Reading an antibody interface on a MerR-type helix-turn-helix domain, mutation by mutation

The surface this antibody covers is mostly helical, with a loop at either edge. Its middle is a greasy, aromatic strip, acidic side chains lie along one side of it, and a smaller patch near the C-terminal end completes the site. The target is the HTH merR-type domain-containing protein from Lentilactobacillus, a family best known as DNA-binding transcription regulators. Every structure and every outcome below is computed: each verdict is a model's opinion of the interface, and nothing here has been measured at the bench.

Target sequence: MKLTLNETAARFNVTPAVIDDYIKNGLVPSRTDATAVADFDETDMYWMDMVHCFIENGSSIDDVKQLIKHCNI

Starting Fv, heavy chain (HC) then light chain (LC): VH: EVQLLESGGGLVQPGGSLRLSCAASGFSISGKNMSWVRQAPGKGLEWVSAIFSVFGFTYYADSVKGRFTISRDNSKNTLYLQMNSLRAEDTAVYYCAKHSFYLDYWGQGTLVTVSS VL: DIQMTQSPSSLSASVGDRVTITCRASQSGVIFFNWYQQKPGKAPKLLIYAIDRLESGVPSRFSGSGSGTDFTLTISSLQPEDFATYYCQQISVDLRWTFGQGTKVEIK

This is the structural model for those sequences.
């Protein structure tokens, strides 16, 4: 199953720009092309859900970015 | 303070079924990601299943796929693991845990014994 | 699949000793890496997350390091409460969550 950017944003109850920011900041390890903002599969959804949960619990995008960058060198 | 309490373990014959419960307090499981992890007696840890809040996606280890079903009841603040077609190798202590990039809160575990 | 192999499987040490535990991934692709401590009859407890970040309340004698496929947990001066089993854990990009087989640290 694949979702569009708009479908993904609707499921997270955020704007498409928020999802785009997640991708541009490298927060979705399954997305290696920061310009590919469509056709989100279950692996992408897993990582987005993890990131979104962190953000909703008070972490900044920069906090998550540093964690992923730190581990994934 | 976050607490997780598992229950529903017991002795069951091969091919049988059990339903495990994990009651959460100190946070709402609605909107959270949750996991089950098991540990066979004298053995290490094995991740079993996860349920994700936003999409309702469920994930299973290959060893249990098709036999186990993770679910939750938000009104009871409770996570479930329905275990069907149980085998001897499913004998373990089963833990629930709050799921993130790491497992920061764990319950105390419930023992499932699958034996003839 | 990424398998995590811990070394040693067990060790005996005295209070005050420096203890080093290693965990090796069978291939590249580890995105997150964590350490857990488990005492007999208790649930595991998060010790270190993201390779080298101590969970709240974890003493500074614990440290983590590593990159790529090789990761290390160090206890600089072993204390009586540190006798436990230690597990490493990785998450790969393909959603595989795997634990190492564990390292049991026992009193000498």
């Amino acid at each position: 199953m694949k979702l569009t950017l708009n479908e993904t944003a609707a499921r997270f109850n955020v704007t498409p720009a928020v999802i785009d920011d997640y991708i541009k900041n490298g927060l979705v390890p399954s997305r290696t092309d920061a310009t590919a903002v469509a056709d989100f599969d279950e692996t992408d959804m897993y990582w987005m859900d993890m990131v979104h949960c962190f953000i909703e619990n008070g972490s900044s995008i920069d906090d998550v970015k540093q964690l992923i960058k730190h581990c994934n060198i | 303070e976050v607490q997780l309490l598992e229950s529903g373990g017991g002795l069951v014959q091969p091919g049988g079924s059990l339903r495990l419960s994990c009651a959460a307090s100190g946070f709402s499981i609605s909107g959270k990601n949750m996991s089950w992890v098991r540990q066979a007696p004298g053995k290490g840890l094995e991740w079993v299943s996860a349920i994700f809040s936003v999409f309702g996606f469920t994930y299973y280890a290959d060893s249990v796929k098709g036999r186990f079903t993770i679910s939750r009841d938000n009104s009871k603040n409770t996570l479930y693991l329905q275990m069907n077609s149980l085998r001897a190798e499913d004998t373990a202590v089963y833990y629930c845990a709050k799921h993130s990039f790491y497992l920061d809160y764990w319950g105390q575990g419930t023992l499932v014994t699958v034996s003839s | 699949d990424i398998q995590m192999t811990q070394s040693p499987s067990s060790l005996s040490a005295s209070v005050g000793d420096r203890v080093t535990i290693t965990c090796r991934a069978s291939q590249s692709g580890v995105i997150f890496f964590n350490w857990y401590q488990q005492k007999p009859g208790k649930a595991p407890k998060l010790l270190i997350y993201a390779i080298d970040r101590l969970e709240s309340g974890v003493p500074s004698r614990f440290s983590g390091s590593g990159s790529g496929t090789d990761f290390t947990l160090t206890i600089s001066s072993l204390q009586p409460e540190d006798f436990a089993t230690y597990y490493c854990q990785q998450i790969s990009v393909d959603l595989r969550w795997t634990f190492g087989q564990g390292t049991k640290v026992e009193i000498k």

Numbering simply counts along each chain as shown. In the starting model, HC CDR2 covers the target's Met1, Arg11, Phe12, Glu42, Met45, Tyr46 and Asp49. HC CDR3 sits on target Trp47, Met50 and Phe54. The light chain covers target Pro29, Trp47, Leu67, His70 and Cys71, and also reaches Thr43 and Tyr46. Each variant below is built on the working design, meaning the best one so far.

The first variant carries HC Val54Thr and HC Phe55Ile, both in CDR2, plus LC Ser92Gly in CDR3. Predicted affinity is about level, so the working design stays as it was. HC Val54 packs against target Arg11, Phe12 and Asp49; Thr54 keeps only Phe12, along with the backbone hydrogen bond to Asp49. HC Phe55 covers target Leu3, Arg11, Phe12 and Met45, while Ile55 gives up Leu3 and Arg11 and picks up Asp49. LC residue 92 only grazes target Trp47 either way. Ile is still greasy, which may be why the smaller side chain costs little.

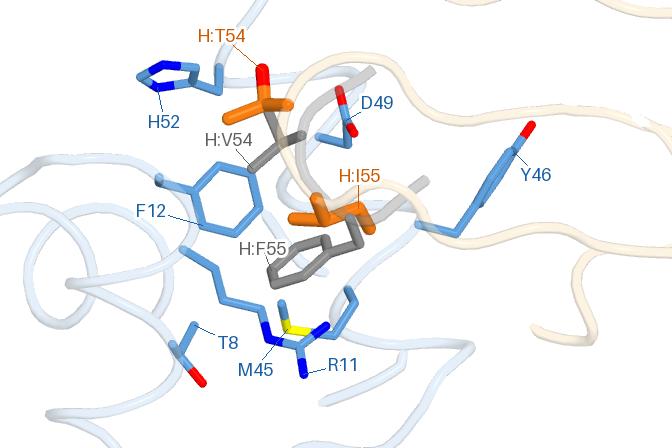
HC Phe55Ile and HC Val54Thr, drawn with target Arg11, Phe12, Met45 and Asp49; old side chains are gray, new ones orange and target residues blue. These views use one predicted model apiece and draw its polar contacts as dashes; the text follows the consensus of the predictions, so the two can differ.

The next variant has two HC CDR3 mutations, Ser100Arg and Phe101Leu. The calculation sees no real difference, and neither is carried forward. HC Ser100 hardly meets the target, whereas Arg100 lies against target Phe54. HC Phe101 packs on target Trp47, Met50, Val51 and Phe54, and Leu101 holds all of these but Val51. A plausible reading is that Leu is hydrophobic enough for this pocket.

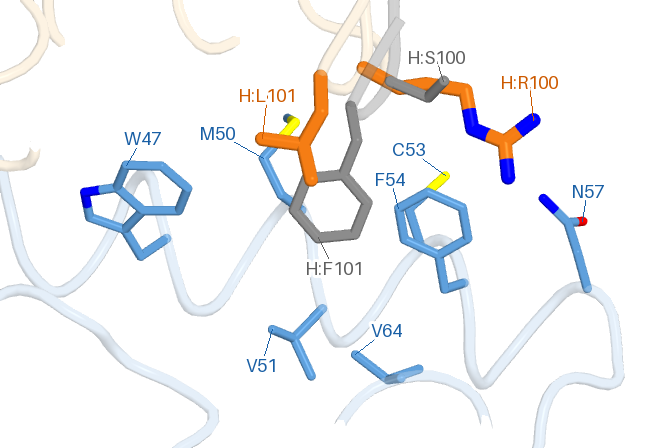
HC Phe101Leu and HC Ser100Arg beside target Trp47, Met50, Val51 and Phe54.

HC Asn33Ile in CDR1, HC Phe55Gly in CDR2 and HC Phe101Leu in CDR3 come together next. The modelled interface is again roughly unchanged, and the working design stands. Ile33 packs on target Asp49 and Met50, where Asn33 had only light contact. Gly55 loses nearly everything Phe55 touched, keeping a faint brush with target Arg11. Leu101 behaves as before. The gain at 33 may offset the loss at 55, but the variant cannot separate them.

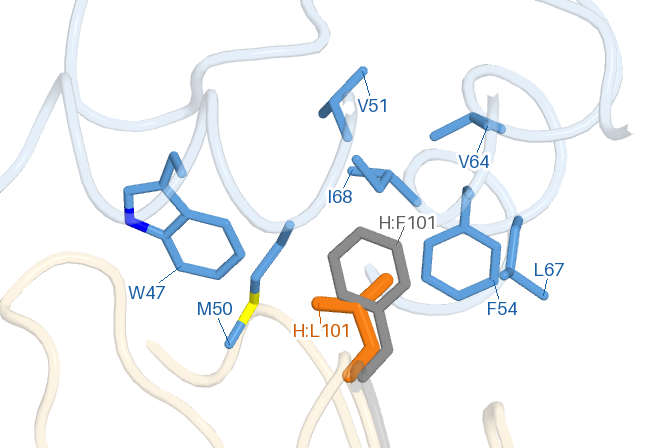
HC Phe101Leu in its second setting, with target Trp47, Met50, Val51 and Phe54.

HC Phe52Ile in CDR2 is paired with LC Leu95Tyr in CDR3. Predicted affinity barely moves, so both are left behind. HC Phe52 packs on target Tyr46; Ile52 keeps that and adds Asp49. LC Leu95 sits on target Thr43 and Tyr46, and the larger Tyr95 trades Thr43 for Trp47 and Met50. Against those additions, the backbone hydrogen bond from HC Val54 to target Asp49 disappears, so the contacts point both ways.

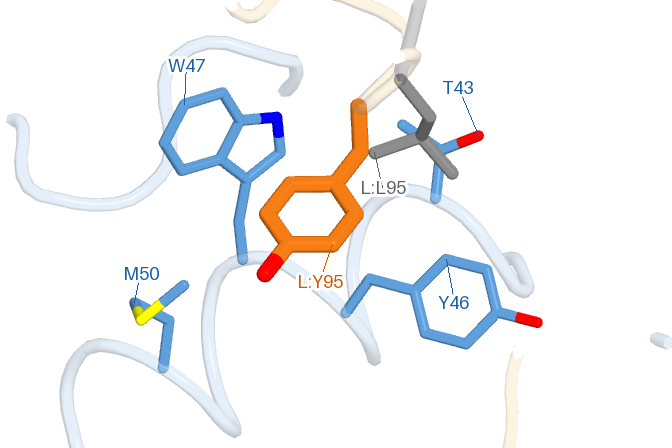
LC Leu95Tyr among target Thr43, Tyr46, Trp47 and Met50.

Another triple follows: HC Val54Thr, LC Phe33Tyr in CDR1 and LC Leu95Ile. It is predicted to bind about as well as the working design, which is kept. Thr54 again holds target Phe12 and a hydrogen bond to Asp49 but drops Arg11. LC Phe33 only skims target Cys71, and Tyr33 has no lasting contact. Ile95 packs on the same Thr43 and Tyr46 as Leu95, as expected for two side chains of such similar size and greasiness.

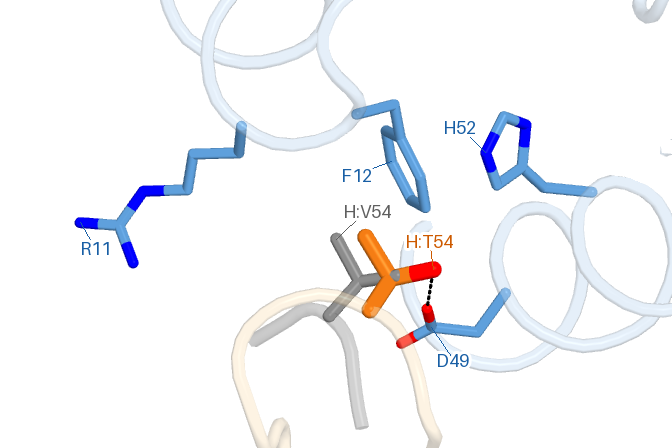
HC Val54Thr facing target Arg11, Phe12 and Asp49.

Now larger changes: HC Phe55Trp and HC Phe57Trp in CDR2, with HC Phe101Arg in CDR3. The calculation is indifferent, and the working design does not change. Trp55 swaps target Leu3, Arg11 and Phe12 for Glu42, Tyr46 and Asp49, keeping Met45. Trp57 retains Glu42 but leaves Met1 and Met45. Arg101 gives up Trp47, Met50 and Val51, holds Phe54 and adds Cys53. Contacts are rearranged more than lost, which may be why the total stays level.

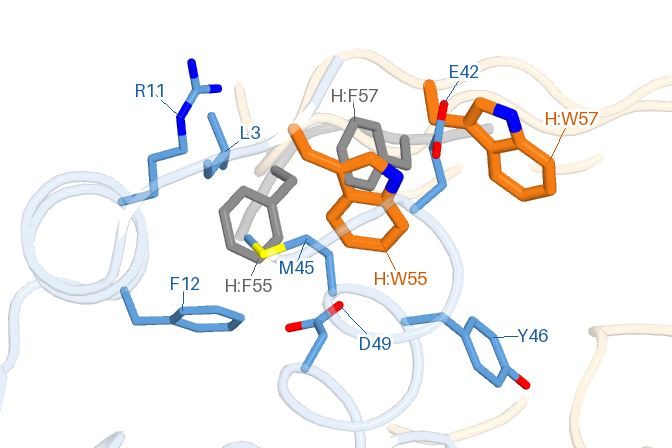
HC Phe55Trp and HC Phe57Trp over target Arg11, Glu42, Met45, Tyr46 and Asp49.

HC Phe52Leu in CDR2 and LC Ile31Val in CDR1 are two modest trims. This pair is favored by the calculation and becomes the new working design. Leu52 packs on target Tyr46, as Phe52 did, and also on Asp49. LC Val31 keeps the same two partners as Ile31, target Pro29 and Trp47. Elsewhere, HC His99 gains a hydrogen bond to target Tyr46 and HC Phe101 reaches Ile68. The smaller side chains may let the chains settle closer, though neither mutation is tested alone.

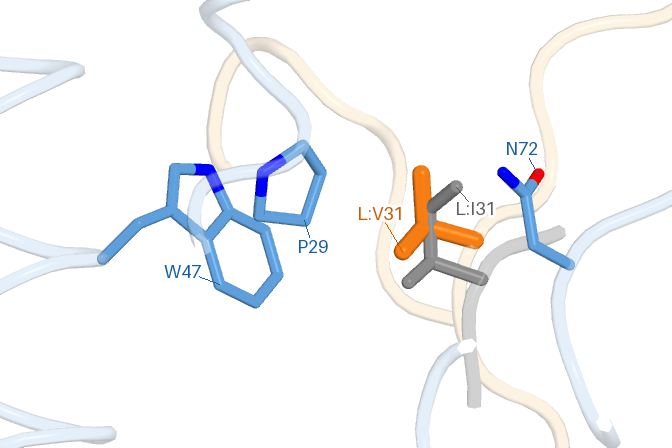
LC Ile31Val against target Pro29 and Trp47.

On that design, HC Ser53Arg in CDR2 is combined with HC Tyr102Ser in CDR3. The modelled interface deteriorates, and the pair is dropped. Ser53 makes a hydrogen bond to target Asp49; Arg53 replaces it with a salt bridge to the same residue, which looks sensible on charge. Ser102, however, loses the packing of Tyr102 on target Phe54. The whole pose also shifts, and HC Phe55 comes off target Phe12. The missing aromatic ring is a reasonable suspect, but the pairing leaves it unproven.

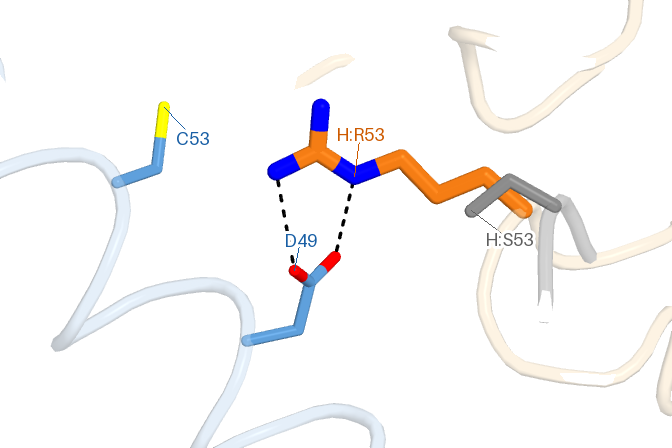
HC Ser53Arg near target Asp49 and Cys53, with the old binder laid onto the new pose.

HC Ser53His then joins LC Ile91Trp in CDR3. This variant is predicted to bind worse, and the working design remains. His53 merely grazes target Asp49, where Ser53 has a hydrogen bond. Trp91 keeps the Trp47 contact of Ile91 and adds target Tyr46 and Met50. More packing on the light chain thus fails to rescue the prediction; the lost polar contact may matter, or the bulky Trp may fit at a cost the contacts don't show.

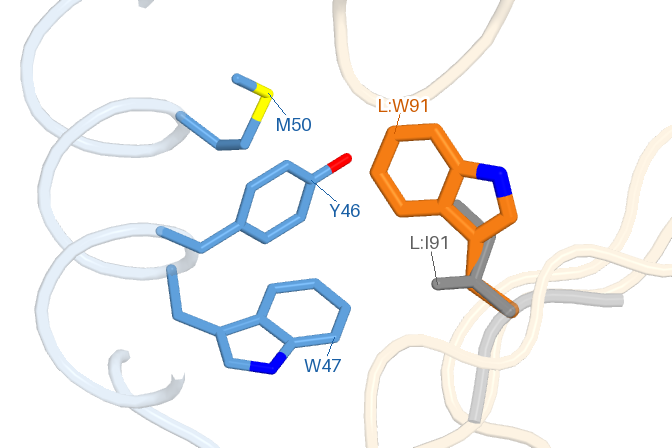
LC Ile91Trp with target Tyr46, Trp47 and Met50.

The next three mutations are HC Tyr59Lys in CDR2, LC Phe33Ser in CDR1 and LC Ala50Asp in CDR2. The calculation disfavors them heavily, and none is kept. The model no longer settles on a placement for the binder, so there are no new contacts to read. Before the change, HC Tyr59 hydrogen-bonds to the backbone of target Glu42 and packs on Tyr46, while LC Ala50 packs on Leu67 and makes a backbone hydrogen bond to His70. Putting a charge beside greasy Leu67 is an unpromising exchange, but the blame can't be divided among the three.

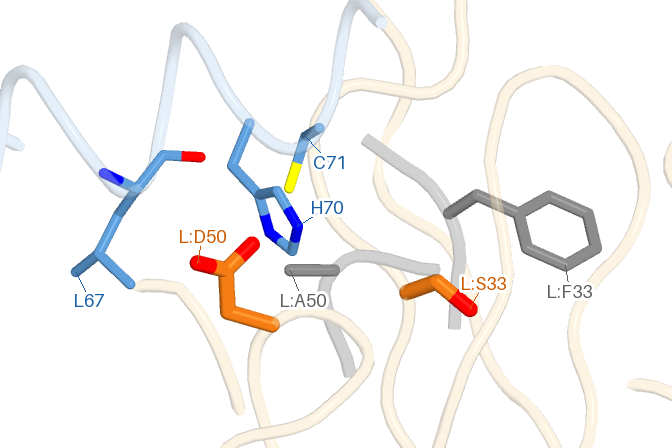
LC Ala50Asp and LC Phe33Ser near target Leu67, His70 and Cys71.

HC Phe57Ser, LC Ala50Trp and LC Leu95Asn make up the following variant. Predicted affinity is far lower, and the working design is retained. Once more the model commits to no clear pose. What is at stake is HC Phe57 on target Met45, LC Ala50 on Leu67 and His70, and LC Leu95 on Thr43, Tyr46 and Trp47. Two greasy side chains turn polar while a small one becomes very large, and any of these could be responsible.

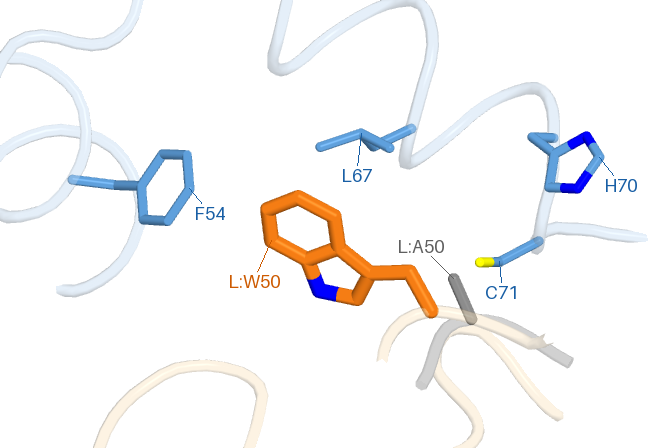
LC Ala50Trp beside target Leu67, His70 and Cys71.

HC Asn33Ser, HC Val54Gly and HC Ser100Gln touch all three heavy-chain CDRs. The outcome is close to even, and the working design carries on. Ser33 gains a hydrogen bond to target Asp49, while Gly54 loses its packing on Phe12 and its backbone hydrogen bond to Asp49. Gln100 has only loose contact with target Tyr46, Met50, Cys53 and Phe54. One link to Asp49 seems to stand in for another.

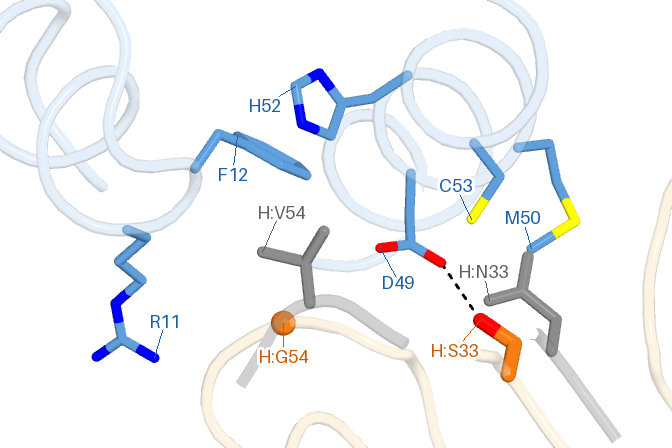
HC Val54Gly and HC Asn33Ser around target Phe12, Asp49, Met50 and Cys53.

Three CDR2 positions change at once in HC Ser53Tyr, HC Phe55Asp and HC Tyr59His. The prediction is neutral, so the mutations are set aside. Tyr53 packs on target His52 and Cys53 and keeps a hydrogen bond to Asp49, now through its backbone. Asp55 has no lasting contact, where Phe55 packed on Arg11 and Phe12. His59 stays on target Tyr46 but loses the hydrogen bond to Glu42. The new packing at 53 may compensate for the losses.

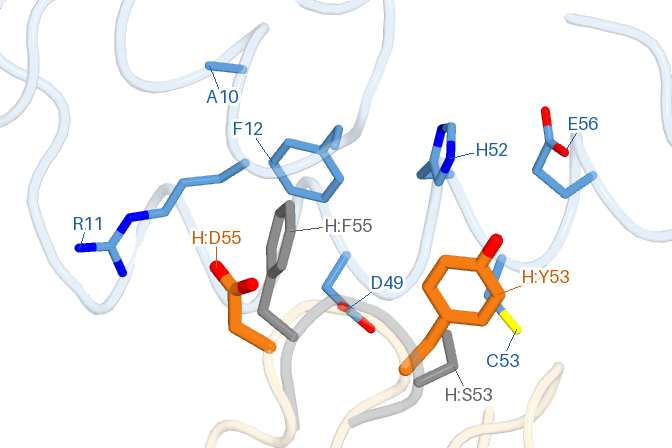
HC Ser53Tyr and HC Phe55Asp near target Arg11, Phe12, Asp49, His52 and Cys53.

HC Ser100Gln returns, now with LC Val30Ile in CDR1 and LC Leu95Pro in CDR3. The modelled interface improves, and this becomes the working design. Gln100 skims target Met50, Cys53, Phe54 and Asn57. LC Ile30 has only passing contact, with Cys71 rather than Asn72. Pro95 keeps target Tyr46 but leaves Thr43 and Trp47, while neighbouring LC Asp94 gains a backbone hydrogen bond to Thr43. Proline's rigidity may help hold the loop, an inference the contacts alone don't settle.

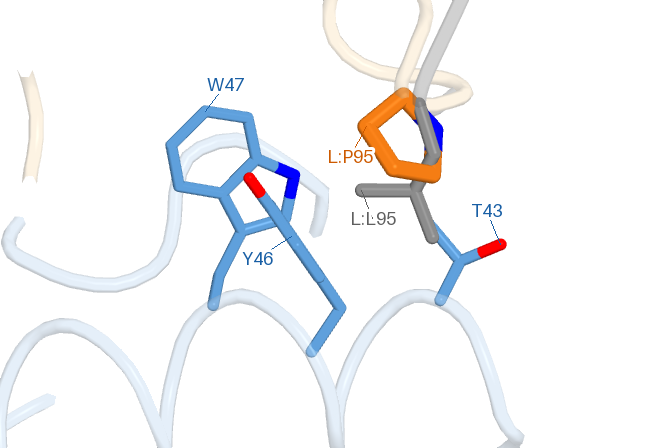
LC Leu95Pro with target Thr43, Tyr46 and Trp47.

HC Tyr59Ala is made alongside two LC CDR1 mutations, Ile30Thr and Val31Ala. The variant is expected to reduce affinity greatly, and the working design is unchanged. Ala59 loses both the hydrogen bond to target Glu42 and the packing on Tyr46. LC Ala31 holds Trp47 but lets go of Pro29, and Thr30 still only grazes the target. HC His99 also loses its contacts with Tyr46 and Met50. All three side chains shrink or turn more polar, so lost greasy surface is a likely factor.

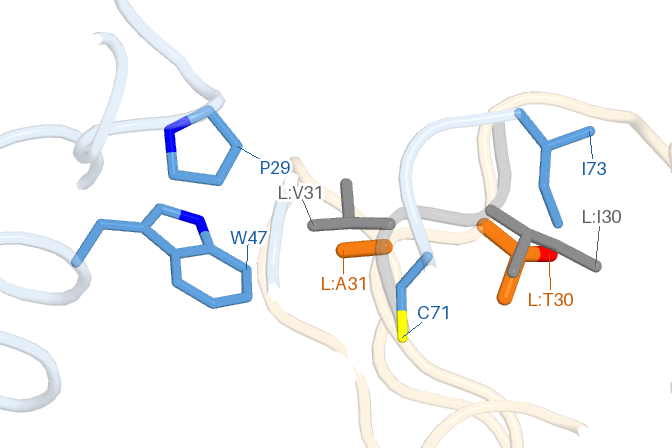
LC Val31Ala and LC Ile30Thr beside target Pro29, Trp47, Cys71 and Ile73.

HC Ser53Arg comes back with HC Phe101Leu and, in LC CDR2, Ile51Ala. Together they are predicted to bind better, and the working design now includes all three. Arg53 forms salt bridges with target Asp49 and Glu56, replacing a single hydrogen bond to Asp49. Leu101 keeps target Trp47, Met50 and Phe54, and LC Ala51 retains only light contact with His70 and Cys71. Opposite charges make Arg53 the easiest gain to explain, but its share is not isolated.

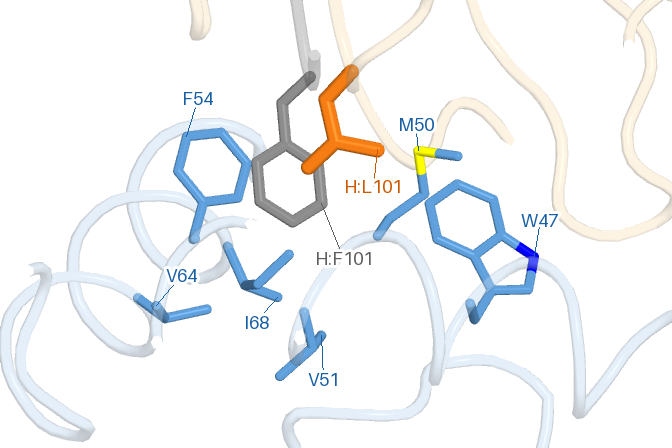
HC Phe101Leu in the pocket of target Trp47, Met50, Val51 and Phe54.

HC Leu52Ile, LC Ala51Arg and LC Arg53Glu are tried on this design. The result is disfavored by the calculation, so the working design stays. Ile52 packs on the same Tyr46 and Asp49 as Leu52. LC Arg51 gains a hydrogen bond to the backbone of target His70, yet LC Glu53 loses the packing of Arg53 on Gln66 and Leu67. That loss is the clearest deficit on view, though it may not be the whole cause.

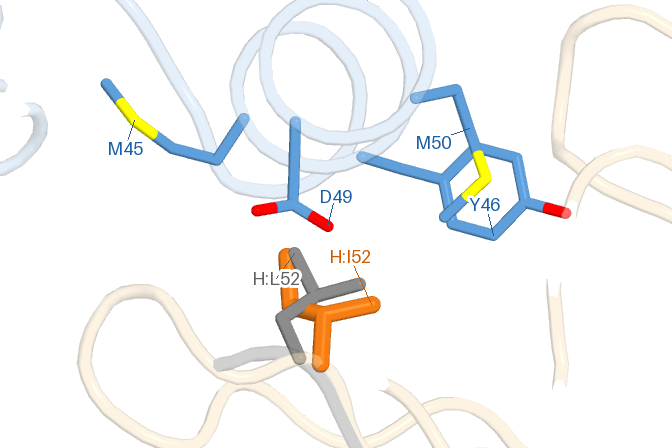
HC Leu52Ile against target Met45, Tyr46, Asp49 and Met50.

The best design overall is therefore the one set by HC Ser53Arg, HC Phe101Leu and LC Ile51Ala, on top of the earlier gains. Its predicted affinity is far higher than the starting design's, with moderate confidence in the modelled interface.

Final design, HC then LC: VH: EVQLLESGGGLVQPGGSLRLSCAASGFSISGKNMSWVRQAPGKGLEWVSAILRVFGFTYYADSVKGRFTISRDNSKNTLYLQMNSLRAEDTAVYYCAKHQLYLDYWGQGTLVTVSS VL: DIQMTQSPSSLSASVGDRVTITCRASQSGIVFFNWYQQKPGKAPKLLIYAADRLESGVPSRFSGSGSGTDFTLTISSLQPEDFATYYCQQISVDPRWTFGQGTKVEIK

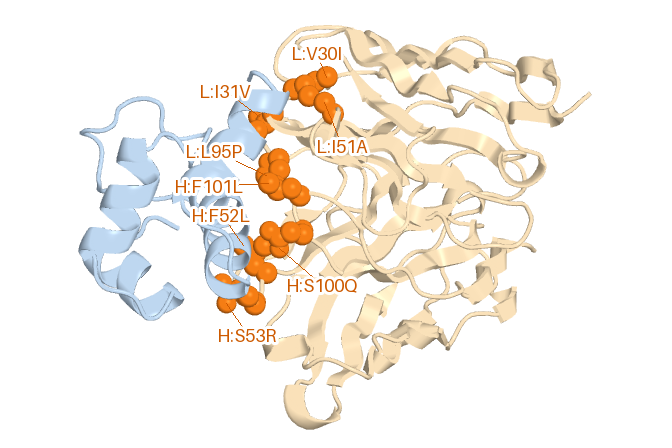
The whole final complex, target pale blue and binder pale orange, with side chains that differ from the start as orange spheres.

What does this target want from a binder? The predictions favor a greasy heavy-chain core over target Tyr46, Trp47, Met50 and Phe54. Leu suits HC 52 and 101; Phe101 can become Leu at no visible cost, and HC Tyr102 is probably best left aromatic. At HC 59, Tyr looks valuable for reaching Glu42 and Tyr46: His is tolerated in one combination, while Lys and Ala appear only in variants that fare far worse. HC 57 accepts Trp in company, but Ser sits in another poor group.

The acidic side, Asp49 and Glu56, favors a positive charge at HC 53. Arg there belongs to one losing pair and one winning trio, so it seems to need the rest of the interface intact. HC 54 and 55 are forgiving, since every replacement tried there comes out about even.

On the light chain, small hydrophobic side chains are the safer choice: Val at 31 over target Pro29 and Trp47, Ala at 50 beside Leu67, and Pro at 95 on Tyr46. Avoid Asp or Trp at LC 50, Asn at 95 and a negative charge at 53, bearing in mind that each was tested only alongside other mutations.